The target is a gamma-glutamylcyclotransferase family protein from Seamonhaeicola.

Target sequence: MNKQYYFVYGTLKKGYCNHKLLRDSKKIRDYITRPEYSMVNLQSFPGVVKNGNTAIHGEIYEVVDEMIEKSLDKLEGYYKPNNKENLFNKEYFDIEGEKVFIYILNTSKVAIEKYQIIPTGKW

Starting nanobody, numbered sequentially along the chain: QVQLVESGGGLVQSGDSLRLSCTASGRTDSIYLMGWYRQAPGKRRELVADITRSGNAYYADSVKGRFTISRDNTKDTVYLQMNSLKPEDTAVYYCNALDLLTVEEYWGKGTQVTVSS

The predicted pose of the binder on its target:
């Protein structure tokens, strides 16, 4: 089976409350994105949006279990591509030829202007 | 949908051993993580140990080397072997399970463990 890579920047990080979903998945490395995002403080968890100037600090995991991938989608409120009801959209960026998934906050679902920005890109 | 039943709690002396078990019933085929939390009087509930369906275990620092978690997937049962018990291990121990498909957690009603000096 092909491996799938996920960049996590919030409650799925090691030491955070939802990390247990990744217990059987291999941490590849800590990673800092290009400075093209913004991180929004949604109180209990962060959200990342595109088209900003912040580098996001997180962790990359190798996930081989399709059931774990489905549970990550469920946790993030991702139902299908281009669905306005998604809480987060599932997108990707490229690292050295490898596709790496990232959950991007759906600004059609969440009005972000009333939330504070986290300028450090660190949750 | 999922019910958790703990057993094996009781009163023991410092240095003794005790084994807790927890059996899941209901729709258990997607239960990924099973484990134990504990809550002492006046303290917040804390994770003690948990174990994935594949057998990958985690332990809190306070119990490493003394406690062992194991799981029998054919019986949907998780065990916590507690050795070298100390008075500070006194707490209500709660079984916890995480369903992978729904991302829902289930809790048992708890079992008292009391360690006297």
């Amino acid at each position: 089976m092909n491996k799938q890579y996920y960049f996590v920047y919030g409650t799925l990080k090691k030491g955070y409350c939802n990390h247990k979903l990744l217990r059987d998945s291999k941490k590849i490395r800590d990673y800092i994105t290009r400075p093209e995002y913004s991180m929004v403080n949604l109180q209990s968890f962060p959200g990342v949006v595109k088209n900003g100037n912040t580098a996001i600090h997180g962790e990359i995991y190798e996930v081989v279990d399709e059931m774990i991938e489905k549970s990550l989608d469920k946790l993030e409120g991702y139902y299908k591509p281009n669905n306005k009801e998604n809480l987060f959209n599932k997108e990707y960026f490229d690292i050295e030829g490898e596709k790496v998934f990232i959950y991007i906050l759906n600004t059609s679902k969440v009005a972000i202007e009333k939330y504070q920005i986290i300028p450090t890109g660190k949750w | 949908q999922v019910q958790l039943v703990e057993s094996g709690g009781g009163l023991v002396q410092s240095g003794d051993s005790l084994r807790l078990s927890c059996t899941a019933s209901g729709r258990t085929d997607s239960i990924y993580l099973m484990g134990w939390y504990r809550q002492a009087p006046g303290k917040r509930r804390e994770l003690v140990a948990d174990i994935t369906r594949s057998g990958n275990a985690y332990y809190a620092d306070s119990v490493k080397g003394r406690f062992t978690i194991s799981r029998d997937n054919t019986k949907d049962t998780v065990y916590l072997q507690m050795n070298s018990l100390k008075p500070e291990d006194t707490a209500v121990y709660y079984c916890n399970a995480l369903d992978l498909l729904t991302v829902e957690e289930y809790w048992g009603k708890g079992t008292q463990v009391t360690v006297s000096s």

Nothing here has been assayed: every structure and every effect on binding is a model's prediction.

## Round 1: Asn56Ser

Judge the Asn56Ser variant, in the binder's CDR2: does predicted binding drop? Yes, it drops.

Asn56 lies against the target's Arg23 and hydrogen bonds to that residue's backbone and to neighbouring Asp24. Serine, probably too short for the job, hardly reaches either, and the binder's Tyr58 also loses touch with Arg23. The starting design remains the template, the best design so far, on which each change is made.

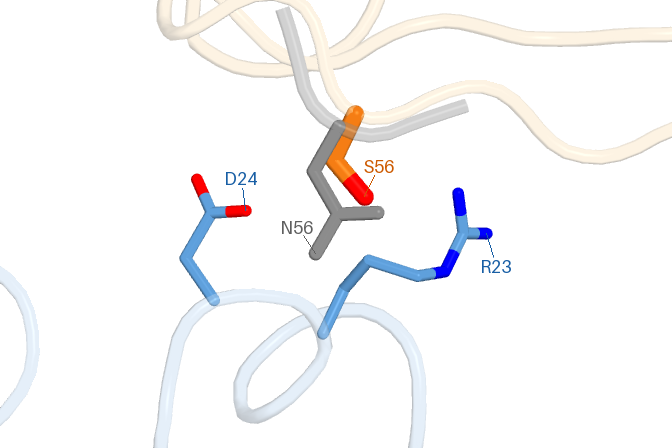
Asn56Ser, with the old side chain in gray, the new one in orange, and the target's Arg23 and Asp24 in blue. Throughout, dashed lines are the polar contacts of just the one model drawn; only those that persist from model to model count as bonds in the text.

## Round 2: Leu100Met

A quick check on Leu100Met, in CDR3: gain, loss, or wash? A predicted loss.

Leucine rests on a helical patch of the target formed by Met67, Ile68 and Ser71. Methionine trades Ile68 for the target's Leu21, which the binder's Val103 now touches too. Both side chains are hydrophobic, so leucine's branched shape may simply fit better.

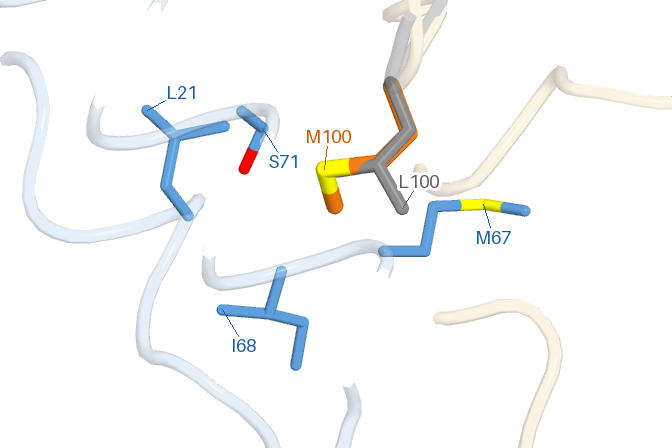
Leu100Met with the target's Leu21, Met67, Ile68 and Ser71.

## Round 3: Tyr32Met

Before Tyr32Met goes on an order sheet, does this CDR1 change hurt binding? Yes, predicted binding suffers badly.

Tyr32 leans on the target's Asp24 and hydrogen bonds to both its side chain and its backbone. With methionine, the model cannot place the binder reliably. Losing the ring and its hydroxyl, a good donor for an acidic partner, is a likely cause.

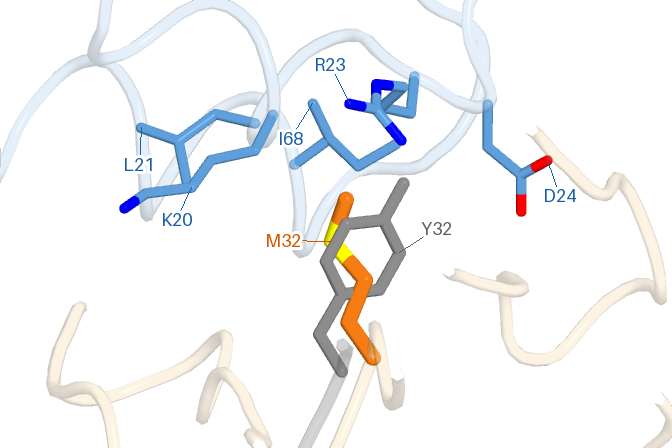
Tyr32Met with the target's Lys20, Leu21, Arg23, Asp24 and Ile68.

## Round 4: Leu33Trp

How does Leu33Trp, also in CDR1, affect recognition of the target? Predicted recognition suffers greatly.

Leu33 sits against the target's Lys20, a helix residue whose long hydrocarbon stem can suit a nonpolar neighbour. Tryptophan yields no dependable bound structure, perhaps because its double ring is too bulky for the space.

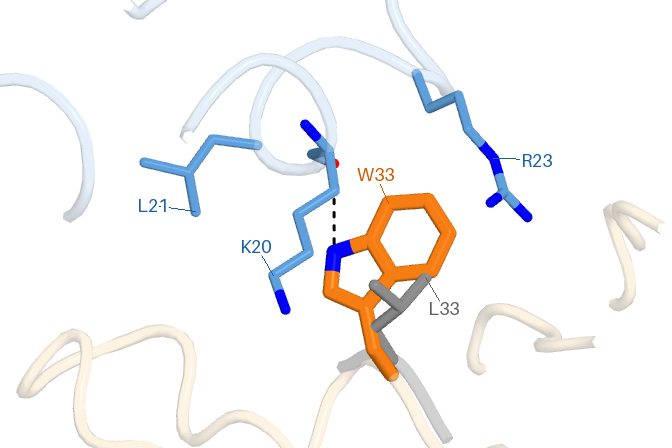
Leu33Trp with the target's Lys20, Leu21 and Arg23.

## Round 5: Asp50Tyr

Consider Asp50Tyr, in CDR2: does modelled binding drop? Yes, it drops sharply.

Asp50 forms a salt bridge with Arg23, on a loop of the target. Tyrosine is larger and uncharged, and the binder's position becomes uncertain. Either the added bulk or the missing charge could be responsible.

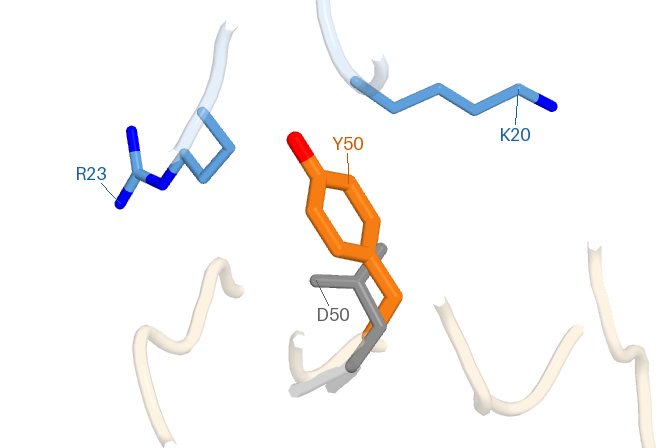
Asp50Tyr with the target's Lys20 and Arg23.

## Round 6: Leu100Trp

Is Leu100Trp a gain, a loss, or a wash? A large predicted loss.

Leucine's fit against the target's Met67, Ile68 and Ser71 gives way to a complex too uncertain to interpret. Taken with the methionine result, this suggests that the patch needs a particular size and shape as well as a hydrophobic partner.

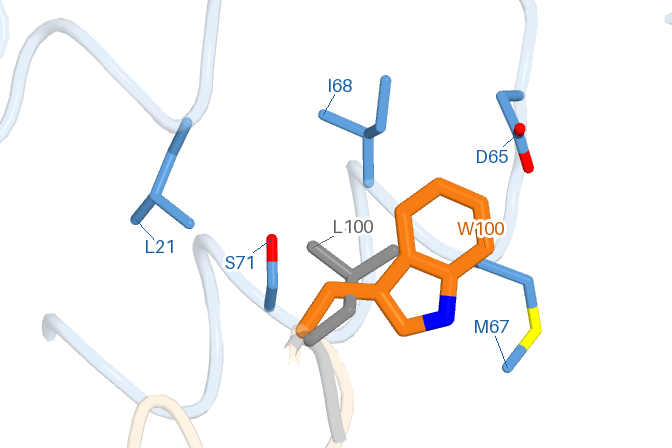
Leu100Trp with the target's Leu21, Asp65, Met67, Ile68 and Ser71.

## Round 7: Asp50Val

Suppose you are about to order Asp50Val: does it hurt binding? Yes, computed binding suffers severely.

Valine is close to aspartate in size but cannot form the salt bridge to the target's Arg23, and again no trustworthy complex emerges. Since small and large neutral replacements both fare poorly, the charge is probably what matters.

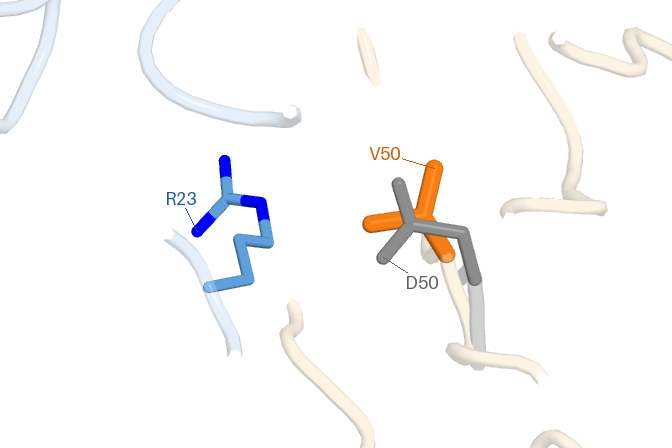
Asp50Val with the target's Arg23.

## Round 8: Tyr58Glu

What does Tyr58Glu, in CDR2, do to recognition of the target? Predicted recognition improves.

Tyrosine only rests against the target's Arg23. Glutamate keeps that contact and adds a salt bridge, which plausibly explains the gain. Elsewhere, the backbone of the binder's Asn56 gains a hydrogen bond to Arg23, and the binder's Val103 reaches the target's Leu21. Glu58 becomes part of the template.

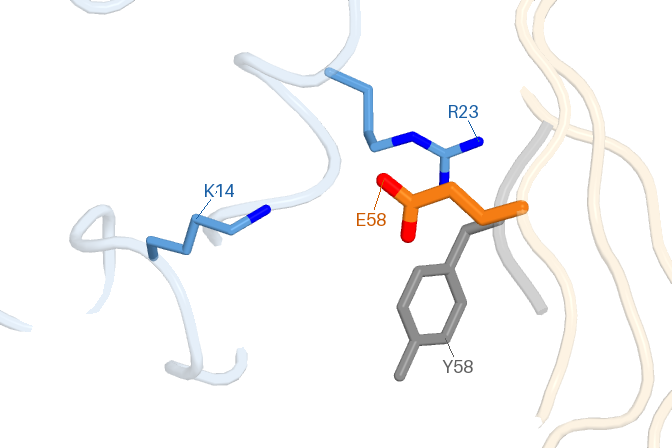
Tyr58Glu with the target's Lys14 and Arg23.

## Round 9: Ala57Pro

Judge Ala57Pro, next door in CDR2: does predicted binding drop? No, it holds about steady.

Alanine only grazes the target's Arg23, and proline does the same. The loop seems to tolerate proline's constrained backbone without profiting from it, so the template keeps alanine.

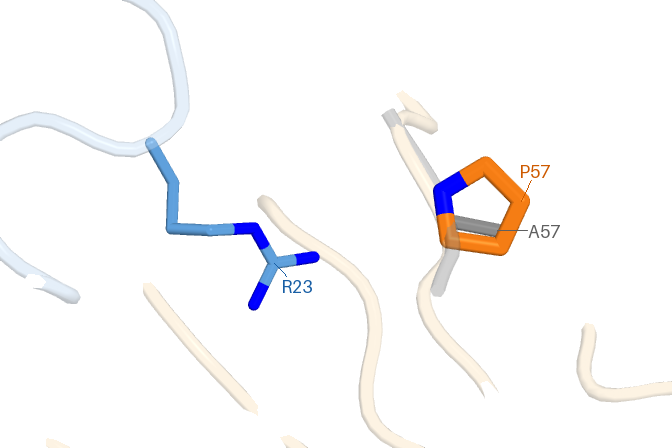
Ala57Pro with the target's Arg23.

## Round 10: Glu58Trp

A quick check on Glu58Trp: gain, loss, or wash? A loss, the model predicts.

Tryptophan gives up glutamate's salt bridge and packing with the target's Arg23, scarcely meeting that residue at all. The binder's Thr52 also stops resting on Arg23. Glutamate outperforms both aromatic residues here, which points to charge pairing, and it stays.

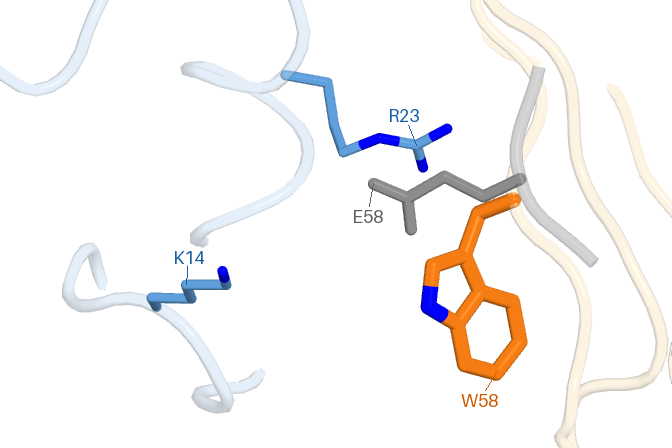
Glu58Trp with the target's Lys14 and Arg23.

## Round 11: Ile31Val

Before you order Ile31Val, in CDR1, should you expect it to hurt binding? No, it is actually predicted to help.

Neither isoleucine nor the smaller valine makes lasting contact with the target, so direct contacts do not explain the gain. The backbone of the binder's Asp50 does acquire a hydrogen bond to the target's Arg23, possibly through a small shift in the binder's loops. Val31 joins Glu58 in the template.

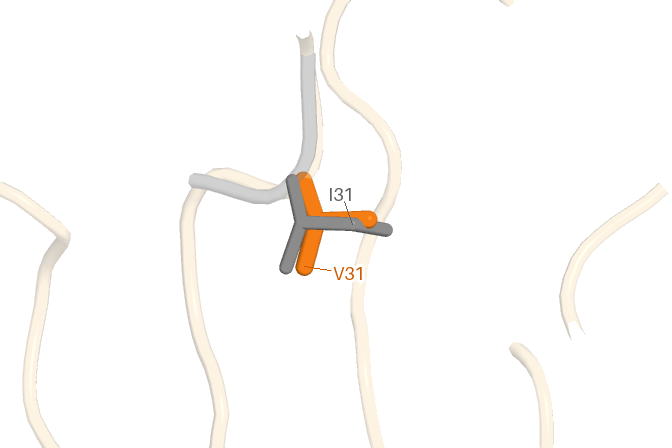
Ile31Val, with no target residue near enough to be drawn.

## Round 12: Glu104Lys

Can you work out how Glu104Lys, in CDR3, affects recognition? In the model, recognition looks essentially the same.

The charge is reversed, but neither side chain steadily engages the target, which is probably why it matters so little. The template keeps Glu104.

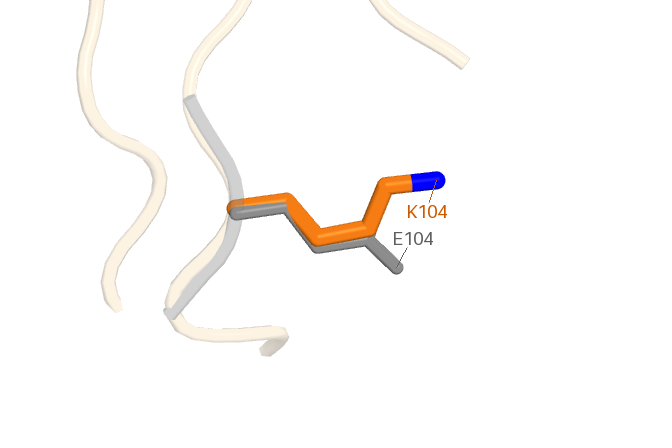
Glu104Lys, with no target residue close enough to show.

## Round 13: Ala57Pro

Judge Ala57Pro now that the template carries Val31: does binding drop? No, it is predicted to stay about level.

As before, alanine and proline both just brush the target's Arg23. The position appears peripheral in either background, and alanine remains.

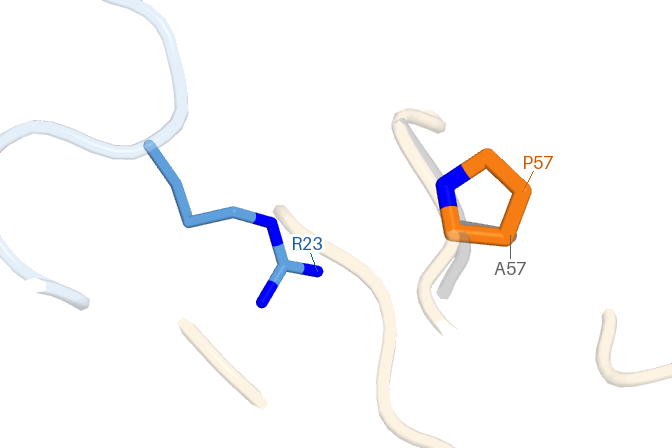
Ala57Pro beside the target's Arg23.

## Round 14: Leu98Ala

Would you call Leu98Ala, in CDR3, a gain, a loss, or a wash? The prediction is a heavy loss.

Like the binder's Leu33, Leu98 presses against the target's Lys20. With only alanine's methyl group there, the model finds no convincing way to seat the binder. The leucine may supply support that the wider interface depends on.

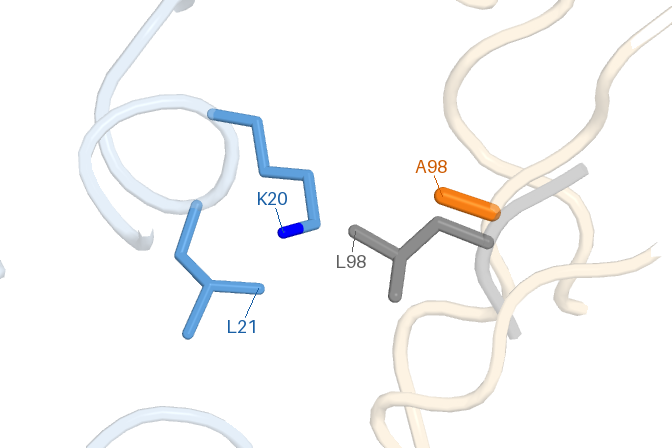
Leu98Ala with the target's Lys20 and Leu21.

## Round 15: Leu33Asp

If Leu33Asp is on your order sheet, will it hurt binding? Yes, predicted binding suffers greatly.

An acid near the target's Lys20 might seem attractive, yet replacing leucine's packing with aspartate leaves the complex poorly defined. Given that tryptophan also fares badly, this position probably needs a medium-sized nonpolar side chain.

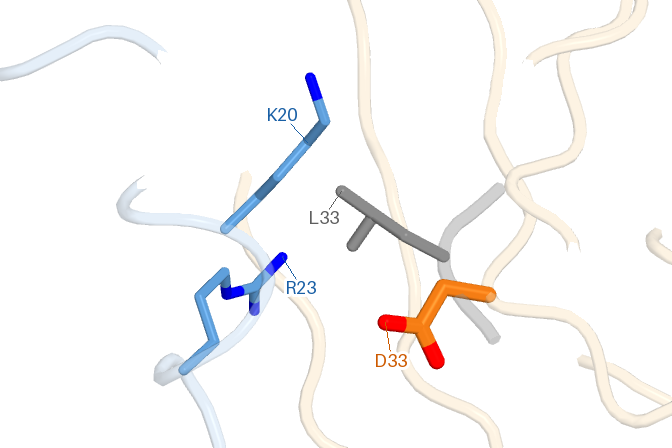
Leu33Asp with the target's Lys20 and Arg23.

## Round 16: Glu105Asp

How well does the binder recognise the target after Glu105Asp, in CDR3? Predicted recognition is essentially unchanged.

The shorter acid preserves glutamate's salt bridge to the target's Lys20, which may be why it is tolerated. The binder's Asp50 and Asn56 lose their backbone hydrogen bonds to the target's Arg23, while Asn56 gains packing against it. With no clear advantage, the template keeps Glu105.

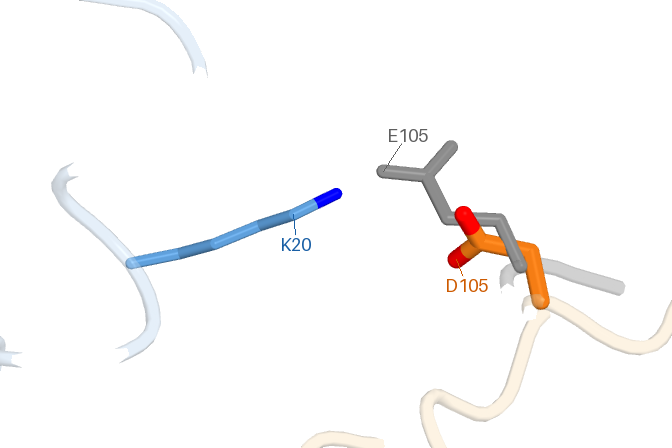
Glu105Asp with the target's Lys20.

## Round 17: Leu98Ser

Weigh up Leu98Ser: does computed binding drop? Yes, it drops steeply.

Small, polar serine hardly reaches the target's Lys20, where leucine makes close contact. Other contacts disappear too: the binder's Tyr32 leaves the target's Ile68, its Val103 leaves the target's Leu21, and its Asp50 loses the backbone hydrogen bond to the target's Arg23. As with alanine, a smaller side chain seems to loosen the interface.

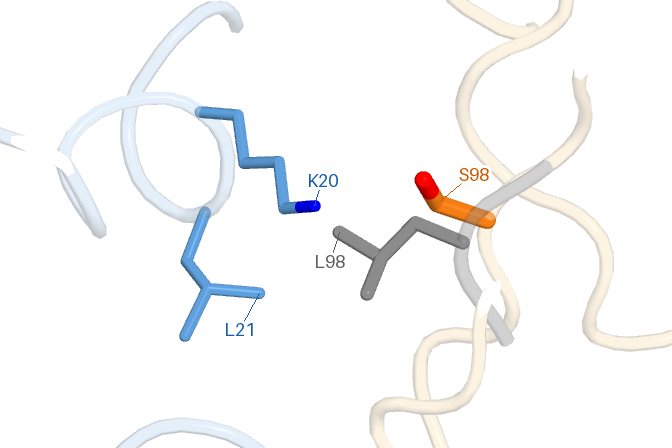
Leu98Ser with the target's Lys20 and Leu21.

## Round 18: Leu98Ile

A quick check on Leu98Ile: gain, loss, or wash? A large predicted loss.

Isoleucine still lies against the target's Lys20, and only the backbone hydrogen bond from the binder's Asp50 to the target's Arg23 is lost. Glu105Asp sheds that bond without evident harm, so the contacts do not explain such a fall. Isoleucine branches closer to the backbone, and the site may need leucine's shape as well as its size. Leu98 stays.

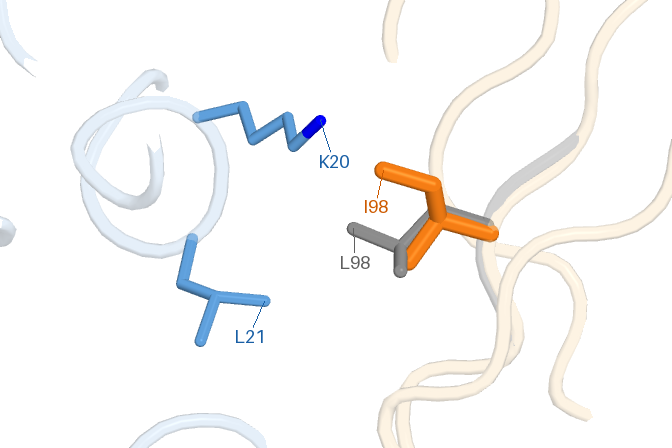
Leu98Ile with the target's Lys20 and Leu21.

## What the predictions favor

The best design is the starting nanobody with Ile31Val and Tyr58Glu. It is predicted to bind far better than the start, although its modelled interface is only moderately certain.

Final sequence: QVQLVESGGGLVQSGDSLRLSCTASGRTDSVYLMGWYRQAPGKRRELVADITRSGNAEYADSVKGRFTISRDNTKDTVYLQMNSLKPEDTAVYYCNALDLLTVEEYWGKGTQVTVSS

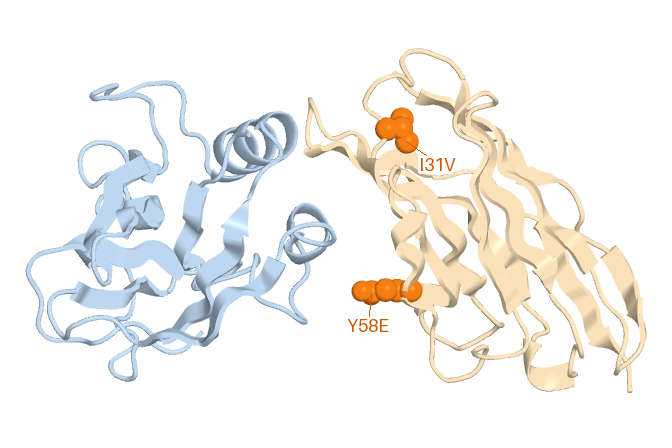
The whole final complex, with the target in pale blue, the binder in pale orange, and the changed side chains, Val31 and Glu58, as orange spheres.

At the target's loop, the predictions favor acids around Arg23 and hydrogen bond donors around Asp24. The binder's Asp50 and Glu58 supply the charges, while its Tyr32, Thr52, Ser54 and Asn56 hydrogen bond to Asp24. Neutral residues at binder position 50, aromatic ones at 58, methionine at 32 and serine at 56 all fare worse.

On the target's helices, the predictions favor nonpolar side chains of well-matched shape, together with an acid for Lys20. The binder's Leu33 and Leu98 rest against that lysine, and either glutamate or aspartate at position 105 pairs with its charge. The binder's Leu100 covers the target's Met67, Ile68 and Ser71, and its Val103 meets the target's Leu21, Ser71 and Lys74.

Away from the main contacts, valine is preferred to isoleucine at binder position 31, while proline at 57 and lysine at 104 make little difference. Within them, the predictions favor keeping the salt bridges and retaining leucine at 33, 98 and 100, where every replacement tried, even methionine at 100 or isoleucine at 98, weakens modelled binding.